# Substitutions at the interface of a minibinder with a PAAR repeat-containing protein

A tryptophan set in a surface loop is the most distinctive residue of this site on the target, a PAAR repeat-containing protein from Burkholderiaceae. The binder is a helical minibinder of 91 residues. All structures and binding outcomes described here come from a predictive model, and none is measured.

Target sequence: MTCPPIRDEVMQVMRATVGGKAQIVVGDTTSHGGRVISGSPSSTWGRAAIPIARKGDKVTCPICAPHVFEIAEGCANSLDFGAPVALEGHTTTCGAVLLAQPGGAES

Starting binder sequence: SNKLKKVEELIREVEELIKKINKGSPKDREGYKKEARKIIKKFLKDLGDYLTKMQRMNLEFFLEEAEKPRASVIGIANQFLDIAKLVKARL

Co-folded model of the target and the binder:
């Protein structure tokens, strides 16, 4: 059996999505090489029960001082008990873009 | 068709659930999980023949997710809505 082609449906559906954009969780990365380091106190996703990320959660940034920032955007129509959920493509307060990368914590 | 109307009904049901979740509190979480499980089970029963293997596996995963104490109910509902819309587009 050959390896099937990469299907966005398979990889993206193992994550929650909103309108086809992946929902961010703790450990995901940013375009600046940072990581999401805090998440929802209430809600998790997946078999590892990883906290989901929301607007206002903390991210690191290795290139922008002071090296800790916040998720600046969230989906206003998808709230996790009052806080907008963060999606792939949302920005941080240092201008980075959130990425739904499963290897964010892999170092 | 009859299948299209069933998909549209389930989409409306989950959209209403999302509105409830957006207004709700953590104490209502178990009720939302029960509603989500019911909607997903009904989709699997009534529209299972229109699901790809991967879509079926994903819906069954969401049923498992809905059993977890701290599962993101908004995440489950959004995921179901995305799959349901893809199925609708093929009908």
């Amino acid at each position: 059996m050959t390896c099937p082609p990469i299907r966005d449906e398979v990889m993206q559906v193992m994550r929650a999505t909103v309108g086809g954009k992946a929902q961010i969780v703790v450990g995901d990365t940013t375009s600046h090489g940072g990581r999401v380091i805090s998440g929802s106190p209430s809600s998790t996703w997946g078999r590892a029960a990883i906290p989901i990320a929301r607007k206002g959660d903390k991210v690191t940034c290795p290139i922008c001082a002071p090296h800790v920032f916040e998720i600046a955007e969230g989906c206003a129509n998808s709230l996790d008990f009052g806080a907008p959920v963060a999606l792939e493509g949302h920005t941080t307060t240092c201008g980075a873009v959130l990425l739904a990368q499963p290897g964010g914590a892999e170092s | 068709s009859n299948k299209l109307k069933k998909v549209e009904e389930l989409i409306r049901e989950v959209e209403e659930l999302i509105k409830k979740i957006n207004k709700g509190s953590p104490k209502d979480r178990e009720g939302y999980k029960k509603e989500a499980r019911k909607i997903i089970k009904k989709f699997l029963k009534d529209l299972g023949d229109y699901l790809t293997k991967m879509q079926r596996m994903n819906l069954e995963f969401f049923l498992e997710e809905a059993e977890k104490p701290r599962a993101s109910v908004i995440g489950i509902a959004n995921q179901f809505l995305d799959i349901a819309k893809l199925v609708k587009a093929r009908l």

In the starting complex, that tryptophan, target Trp45, meets binder helices 3 and 4. Helix 4 also runs past target Arg15 to Gly20, while helices 1 and 2 reach target Leu79, Phe81 and Ser42. Each trial makes a substitution in the binder and is compared with the parent, the best design up to that point.

## Contacts around target Ser42 and Leu79

In trial 1, Arg70Gln is predicted to be neutral, and the parent is kept. Binder Arg70, in the loop between helices 3 and 4, hydrogen-bonds to the backbone of target Pro41. Glutamine loses that bond, and binder Asn58 parts from target Val13, but the main chain at position 70 stays bonded to target Thr44. Main-chain bonding needs no particular side chain, which may explain the tolerance.

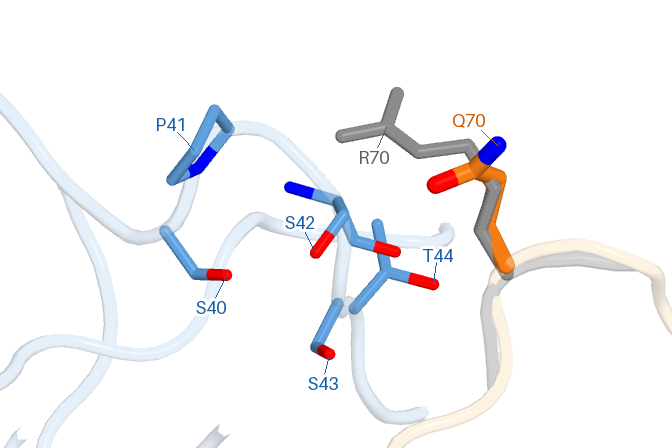
Arg70Gln beside target Ser40 to Thr44, with the old side chain in gray, the new one in orange and target residues in blue. In every panel, a dashed line is a polar contact in that particular model; the discussion ignores those that don't recur across predictions.

Trial 2, Asn22Ser in helix 1, leaves predicted affinity about the same and is not carried forward. The shorter serine gives up a hydrogen bond to the backbone of target Asn77, keeps the contacts with target Leu79 and adds a main-chain bond with target Gly82. Nearby, binder Ile21 and Tyr32 replace Arg29 against target Phe81. These gains and losses appear to balance.

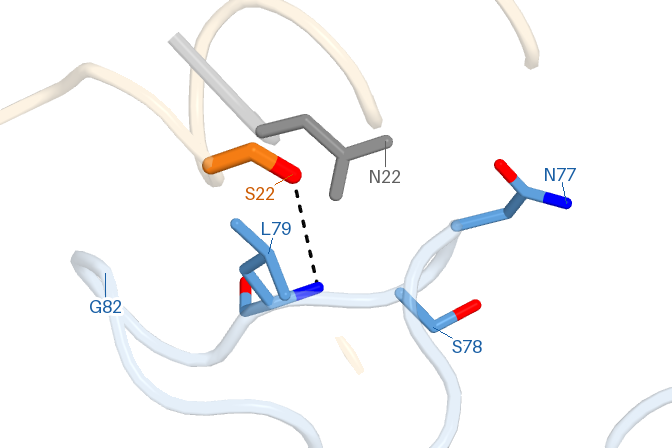
Asn22Ser with target Asn77, Ser78, Leu79 and Gly82.

With Pro26Glu in trial 3, predicted affinity rises. The proline, in binder helix 2, touches only target Phe81. Glutamate preserves that contact while resting against target Ser42 and hydrogen-bonding to it, so the benefit plausibly comes from giving the serine hydroxyl a polar partner. In helix 4, binder Ile74 gains contact with target Leu79 and binder Asp82 with target Gly19, while binder Gln79 leaves target Trp45. This variant becomes the parent.

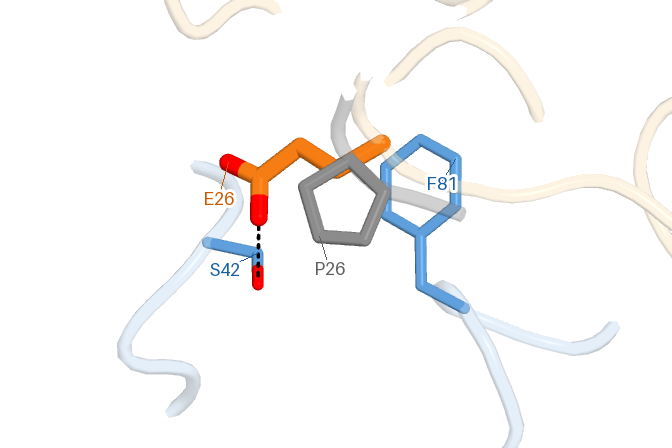
Pro26Glu with target Ser42 and Phe81.

Trial 4 introduces Arg29Val, which is predicted to be strongly deleterious and is discarded. Binder Arg29, about a turn further along helix 2, hydrogen-bonds to target Ser43 and the backbone of Ser42, and lies against target Phe81. A short, branched valine has no side-chain donors and is less suited to a helix. The model cannot place this variant on the target reliably, so any explanation rests on the parent's contacts alone.

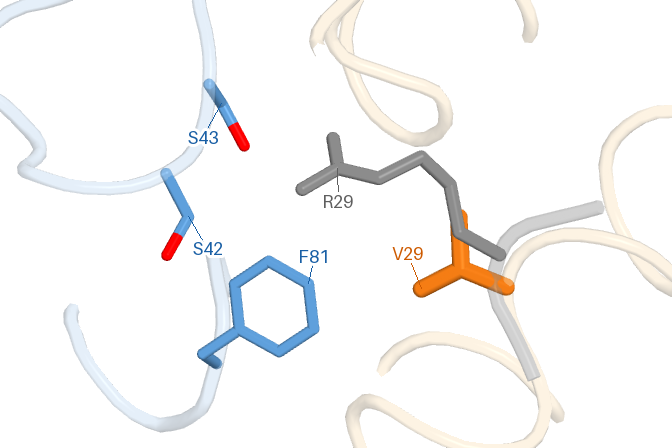
Arg29Val with target Ser42, Ser43 and Phe81.

## The target loops bearing Thr17 and Phe81

Gln79His, in trial 5, is expected to enhance affinity greatly. In the parent, this helix 4 glutamine engages only target Thr17. Histidine hydrogen-bonds to the backbone of target Arg15, sits against Ala16 and Thr17, and pairs its main chain with that of Thr17. A flat, polar ring may suit this stretch because it can cover small residues while still bonding to the backbone. The substitution joins Pro26Glu in the parent.

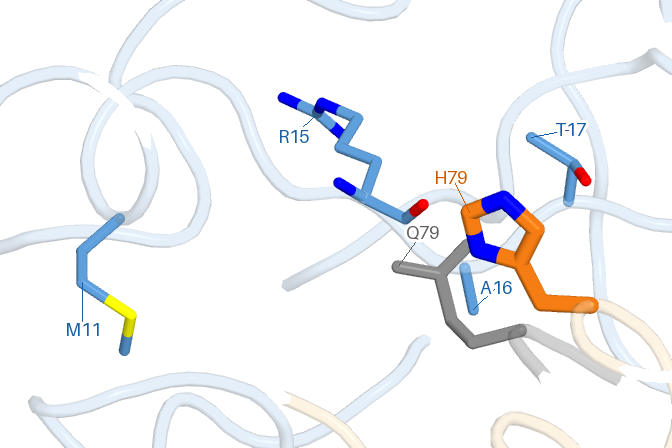
Gln79His with target Met11, Arg15, Ala16 and Thr17.

For Arg29Phe in trial 6, the predicted effect is negative. Phenylalanine still meets target Phe81 but cannot reproduce the arginine's hydrogen bonds to target Ser42 and Ser43, and binder Glu26 also loses its hold on Ser42. Contact between aromatic rings appears insufficient to replace this polar network, and the parent keeps its arginine.

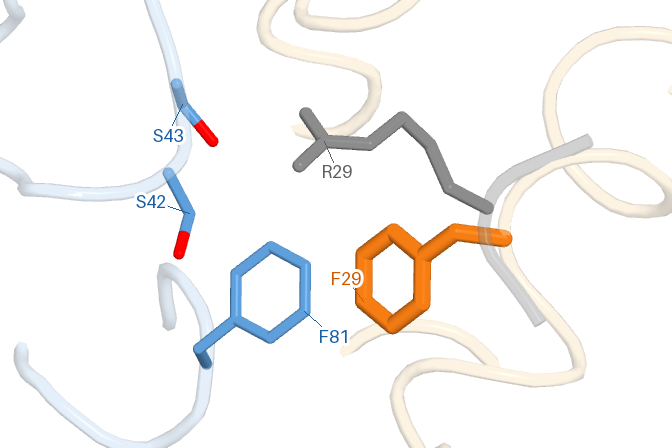
Arg29Phe with target Ser42, Ser43 and Phe81.

The Arg29His variant of trial 7 is less likely to bind, by the model, and is set aside. Histidine retains the contact with target Phe81, but the bonds to target Ser42 and Ser43 disappear, and binder Glu26 no longer rests against Ser42. Although histidine can donate hydrogen bonds, it is probably too short to deliver them here.

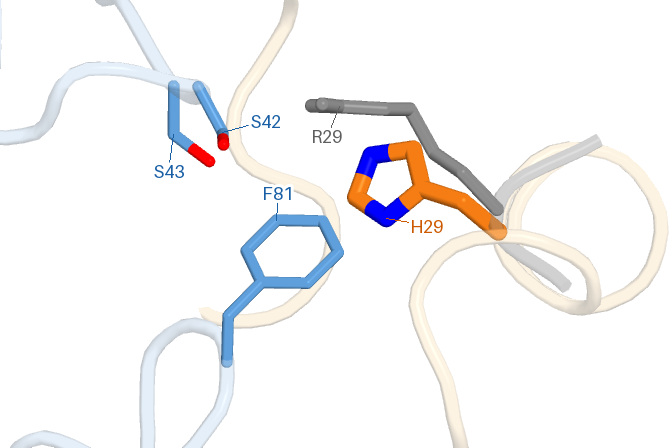
Arg29His with target Ser42, Ser43 and Phe81.

## The target's Ser42 to Arg47 loop and the flanks of the site

In trial 8, Lys68Asn has no appreciable predicted effect, so the parent stands. Lys68, in the binder's loop, hydrogen-bonds to the backbone of target Gly46, whereas asparagine only grazes that residue. The bond seems to contribute little, as is common when a flexible lysine can interact with water instead.

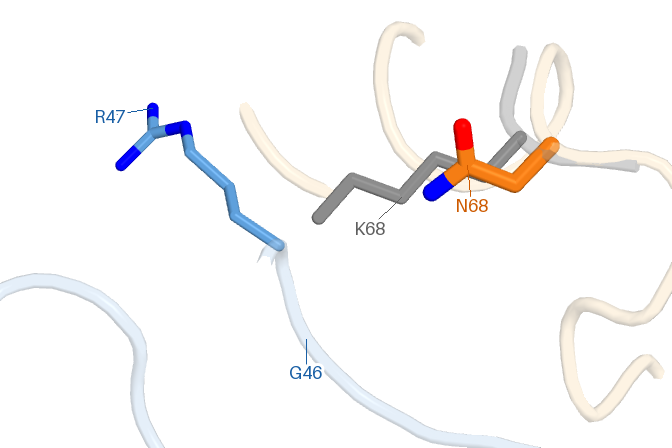
Lys68Asn with target Gly46 and Arg47.

Trial 9 makes the substitution Arg29Lys, and predicted affinity falls. Lysine keeps the positive charge, the hydrogen bonds to target Ser42 and Ser43, and the contact with target Phe81, so the contacts do not explain the result. One possibility is that arginine's planar guanidinium group offers better bonding geometry or a broader face to the aromatic ring. Arg29 is retained.

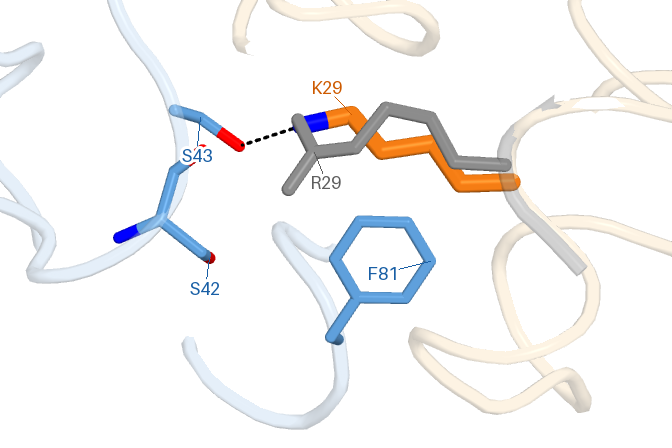
Arg29Lys with target Ser42, Ser43 and Phe81.

Lys53Gln, in trial 10, is predicted to be neutral and is not adopted. Neither side chain at this helix 3 position makes a persistent contact with the target, which suggests that the charge here matters little to the interface.

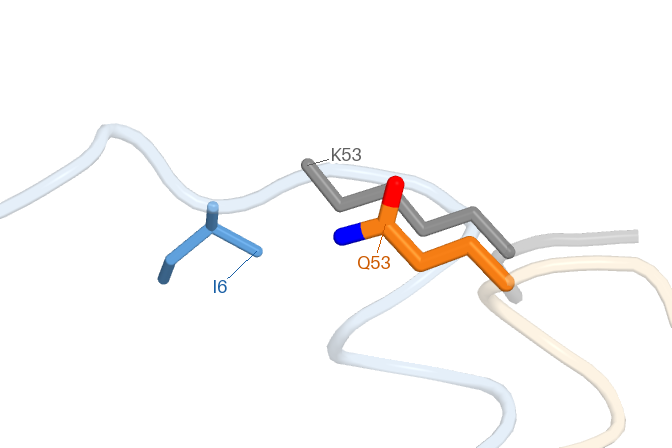
Lys53Gln with target Ile6.

With Ile74Ser in trial 11, predicted affinity holds roughly steady, and the parent is unchanged. The helix 4 isoleucine leans on target Ser78 and Leu79, while serine only brushes these residues and target Gln23 and Val85. Binder Arg70 also loses a main-chain bond to target Thr44. The hydrophobic contact at position 74 thus appears dispensable.

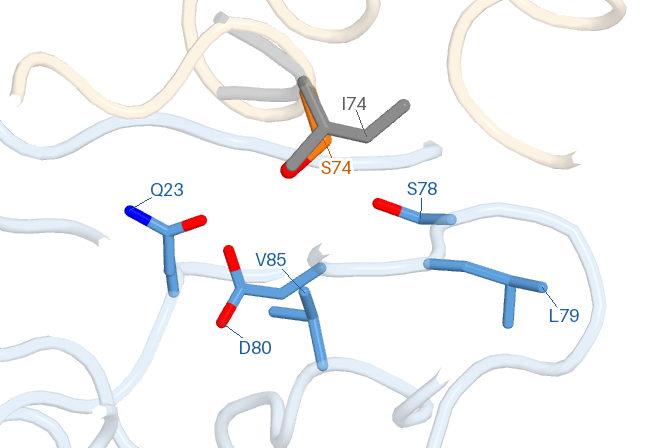
Ile74Ser with target Gln23, Ser78, Leu79, Asp80 and Val85.

The Lys68Glu variant of trial 12 is, by the model, about as likely to bind as the parent, which is kept. Glutamate loses the bond to target Gly46, and the same bond from binder Arg70 to target Thr44 lapses. The reversed charge could in principle pair with target Arg47, but the side chains make only glancing contact and form no salt bridge.

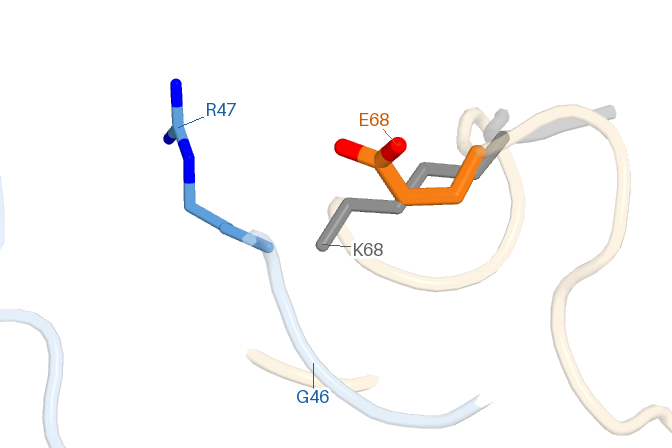
Lys68Glu with target Gly46 and Arg47.

## Target Gln23 and Trp45, and binder helix 3

In trial 13, Ser72Asn is predicted to be beneficial. Both residues at this binder loop position nestle against target Trp45 and Ile52, but asparagine exchanges the serine's main-chain pairing with target Thr44 for a hydrogen bond to target Gln23. Binder His79 also gains a bond to the backbone of target Thr17, while binder Arg70 loses one to Thr44. The longer amide probably helps by reaching a new polar partner while preserving the packing. Asn72 is carried forward.

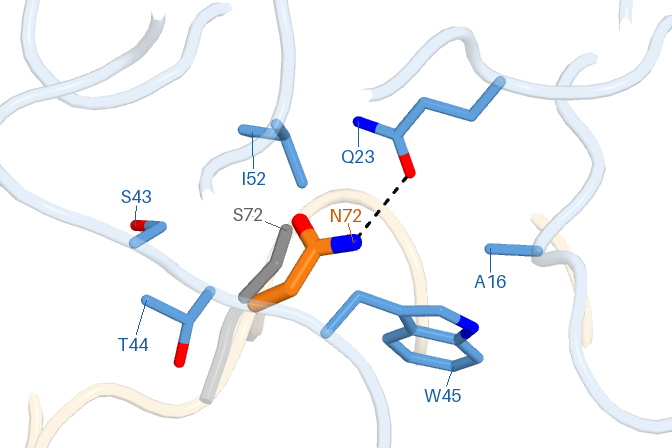
Ser72Asn with target Gln23, Thr44, Trp45 and Ile52.

Asn72Ile, in trial 14, is expected to reduce affinity sharply and is rejected. No dependable binding arrangement emerges, so the new contacts are unknown. Isoleucine cannot make the asparagine's hydrogen bond to target Gln23, and its branched side chain may also crowd target Trp45 and Ile52 or strain the binder's loop.

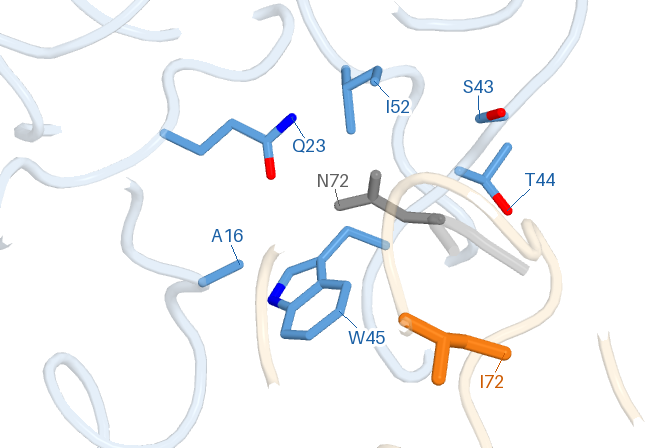
Asn72Ile, laid onto the parent's pose, with target Gln23, Thr44, Trp45 and Ile52.

Trial 15 places Gly75Leu in helix 4, and predicted affinity falls steeply. The glycine makes only faint contact with target Ala16, Thr17 and Gln23, whereas leucine presses against target Gln23, Ile52 and Val85. Binder Asn72 shifts from target Gln23 and Trp45 to Ser43 and Asp80, and binder Tyr32 loses target Phe81. The added bulk seems to disrupt a close fit despite making new contacts. The parent keeps glycine.

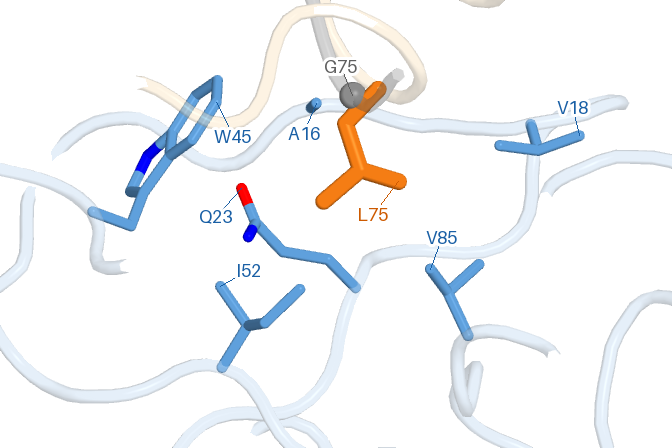
Gly75Leu with target Ala16, Gln23, Trp45, Ile52 and Val85.

For Phe62Leu in trial 16, the predicted effect is positive, and the variant becomes the parent. Both side chains reach from helix 3 to target Trp45. Elsewhere, binder Ile76 leaves that tryptophan, and binder His79 trades its bond to the backbone of target Arg15 for one to target Thr17. The smaller leucine may let the helices settle more comfortably around the indole ring, though the contacts do not establish a cause.

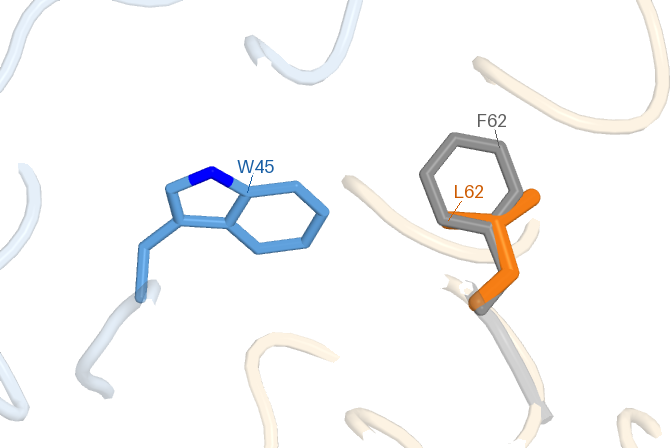
Phe62Leu with target Trp45.

Met54Tyr, in trial 17, leaves predicted affinity essentially level and is not kept. Although binder Met54 touches target Val10 in the starting complex, it has no lasting target contact in the parent, and tyrosine gains none. This part of helix 3 appears to lie outside the main interface.

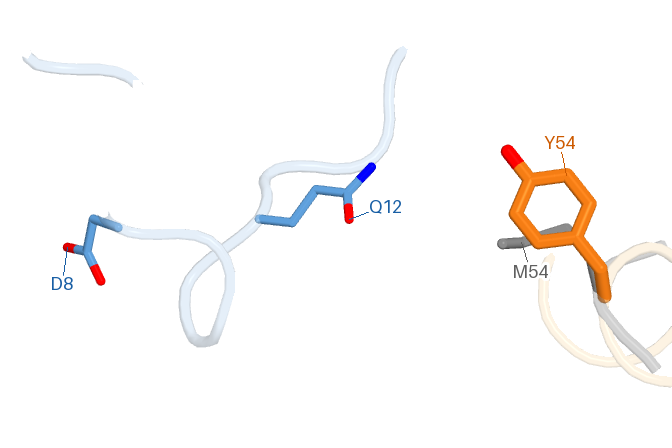
Met54Tyr with target Asp8 and Gln12.

## The interface as a whole

The best design is Pro26Glu+Phe62Leu+Ser72Asn+Gln79His. By the model, it is far more likely to bind than the starting design, and its interface is predicted with confidence.

Final binder sequence: SNKLKKVEELIREVEELIKKINKGSEKDREGYKKEARKIIKKFLKDLGDYLTKMQRMNLEFLLEEAEKPRANVIGIANHFLDIAKLVKARL

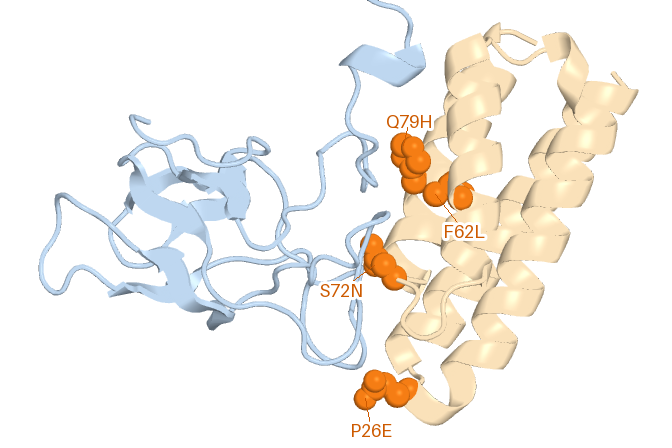
The final complex, with the target in pale blue, the binder in pale orange and the side chains that differ from the start as orange spheres.

The predictions favor a binder that covers the nonpolar side chains of this target's loops while hydrogen-bonding to the backbone and polar residues beside them. At target Ser42, Ser43 and Phe81, they favor glutamate at binder position 26 and arginine at 29, which both combine packing with polar bonds. Along target Ala16 and Thr17, histidine at binder position 79 gives the largest predicted gain. Around target Trp45, leucine is preferred to phenylalanine at binder position 62, and asparagine at 72 links the tryptophan to target Gln23. Binder Phe61 and Glu65 also meet Trp45, and binder Asn78 and Asp82 engage the target's Thr17 loop, but these positions are untested.

The predictions argue against replacing binder Arg29 with valine, phenylalanine, histidine or even lysine, against isoleucine at 72, and against a bulky residue such as leucine in place of Gly75. The substitutions tried at binder positions 22, 53, 54, 68, 70 and 74 are predicted to be neutral, even where they remove a hydrogen bond or a hydrophobic contact, so these positions appear to offer the most freedom.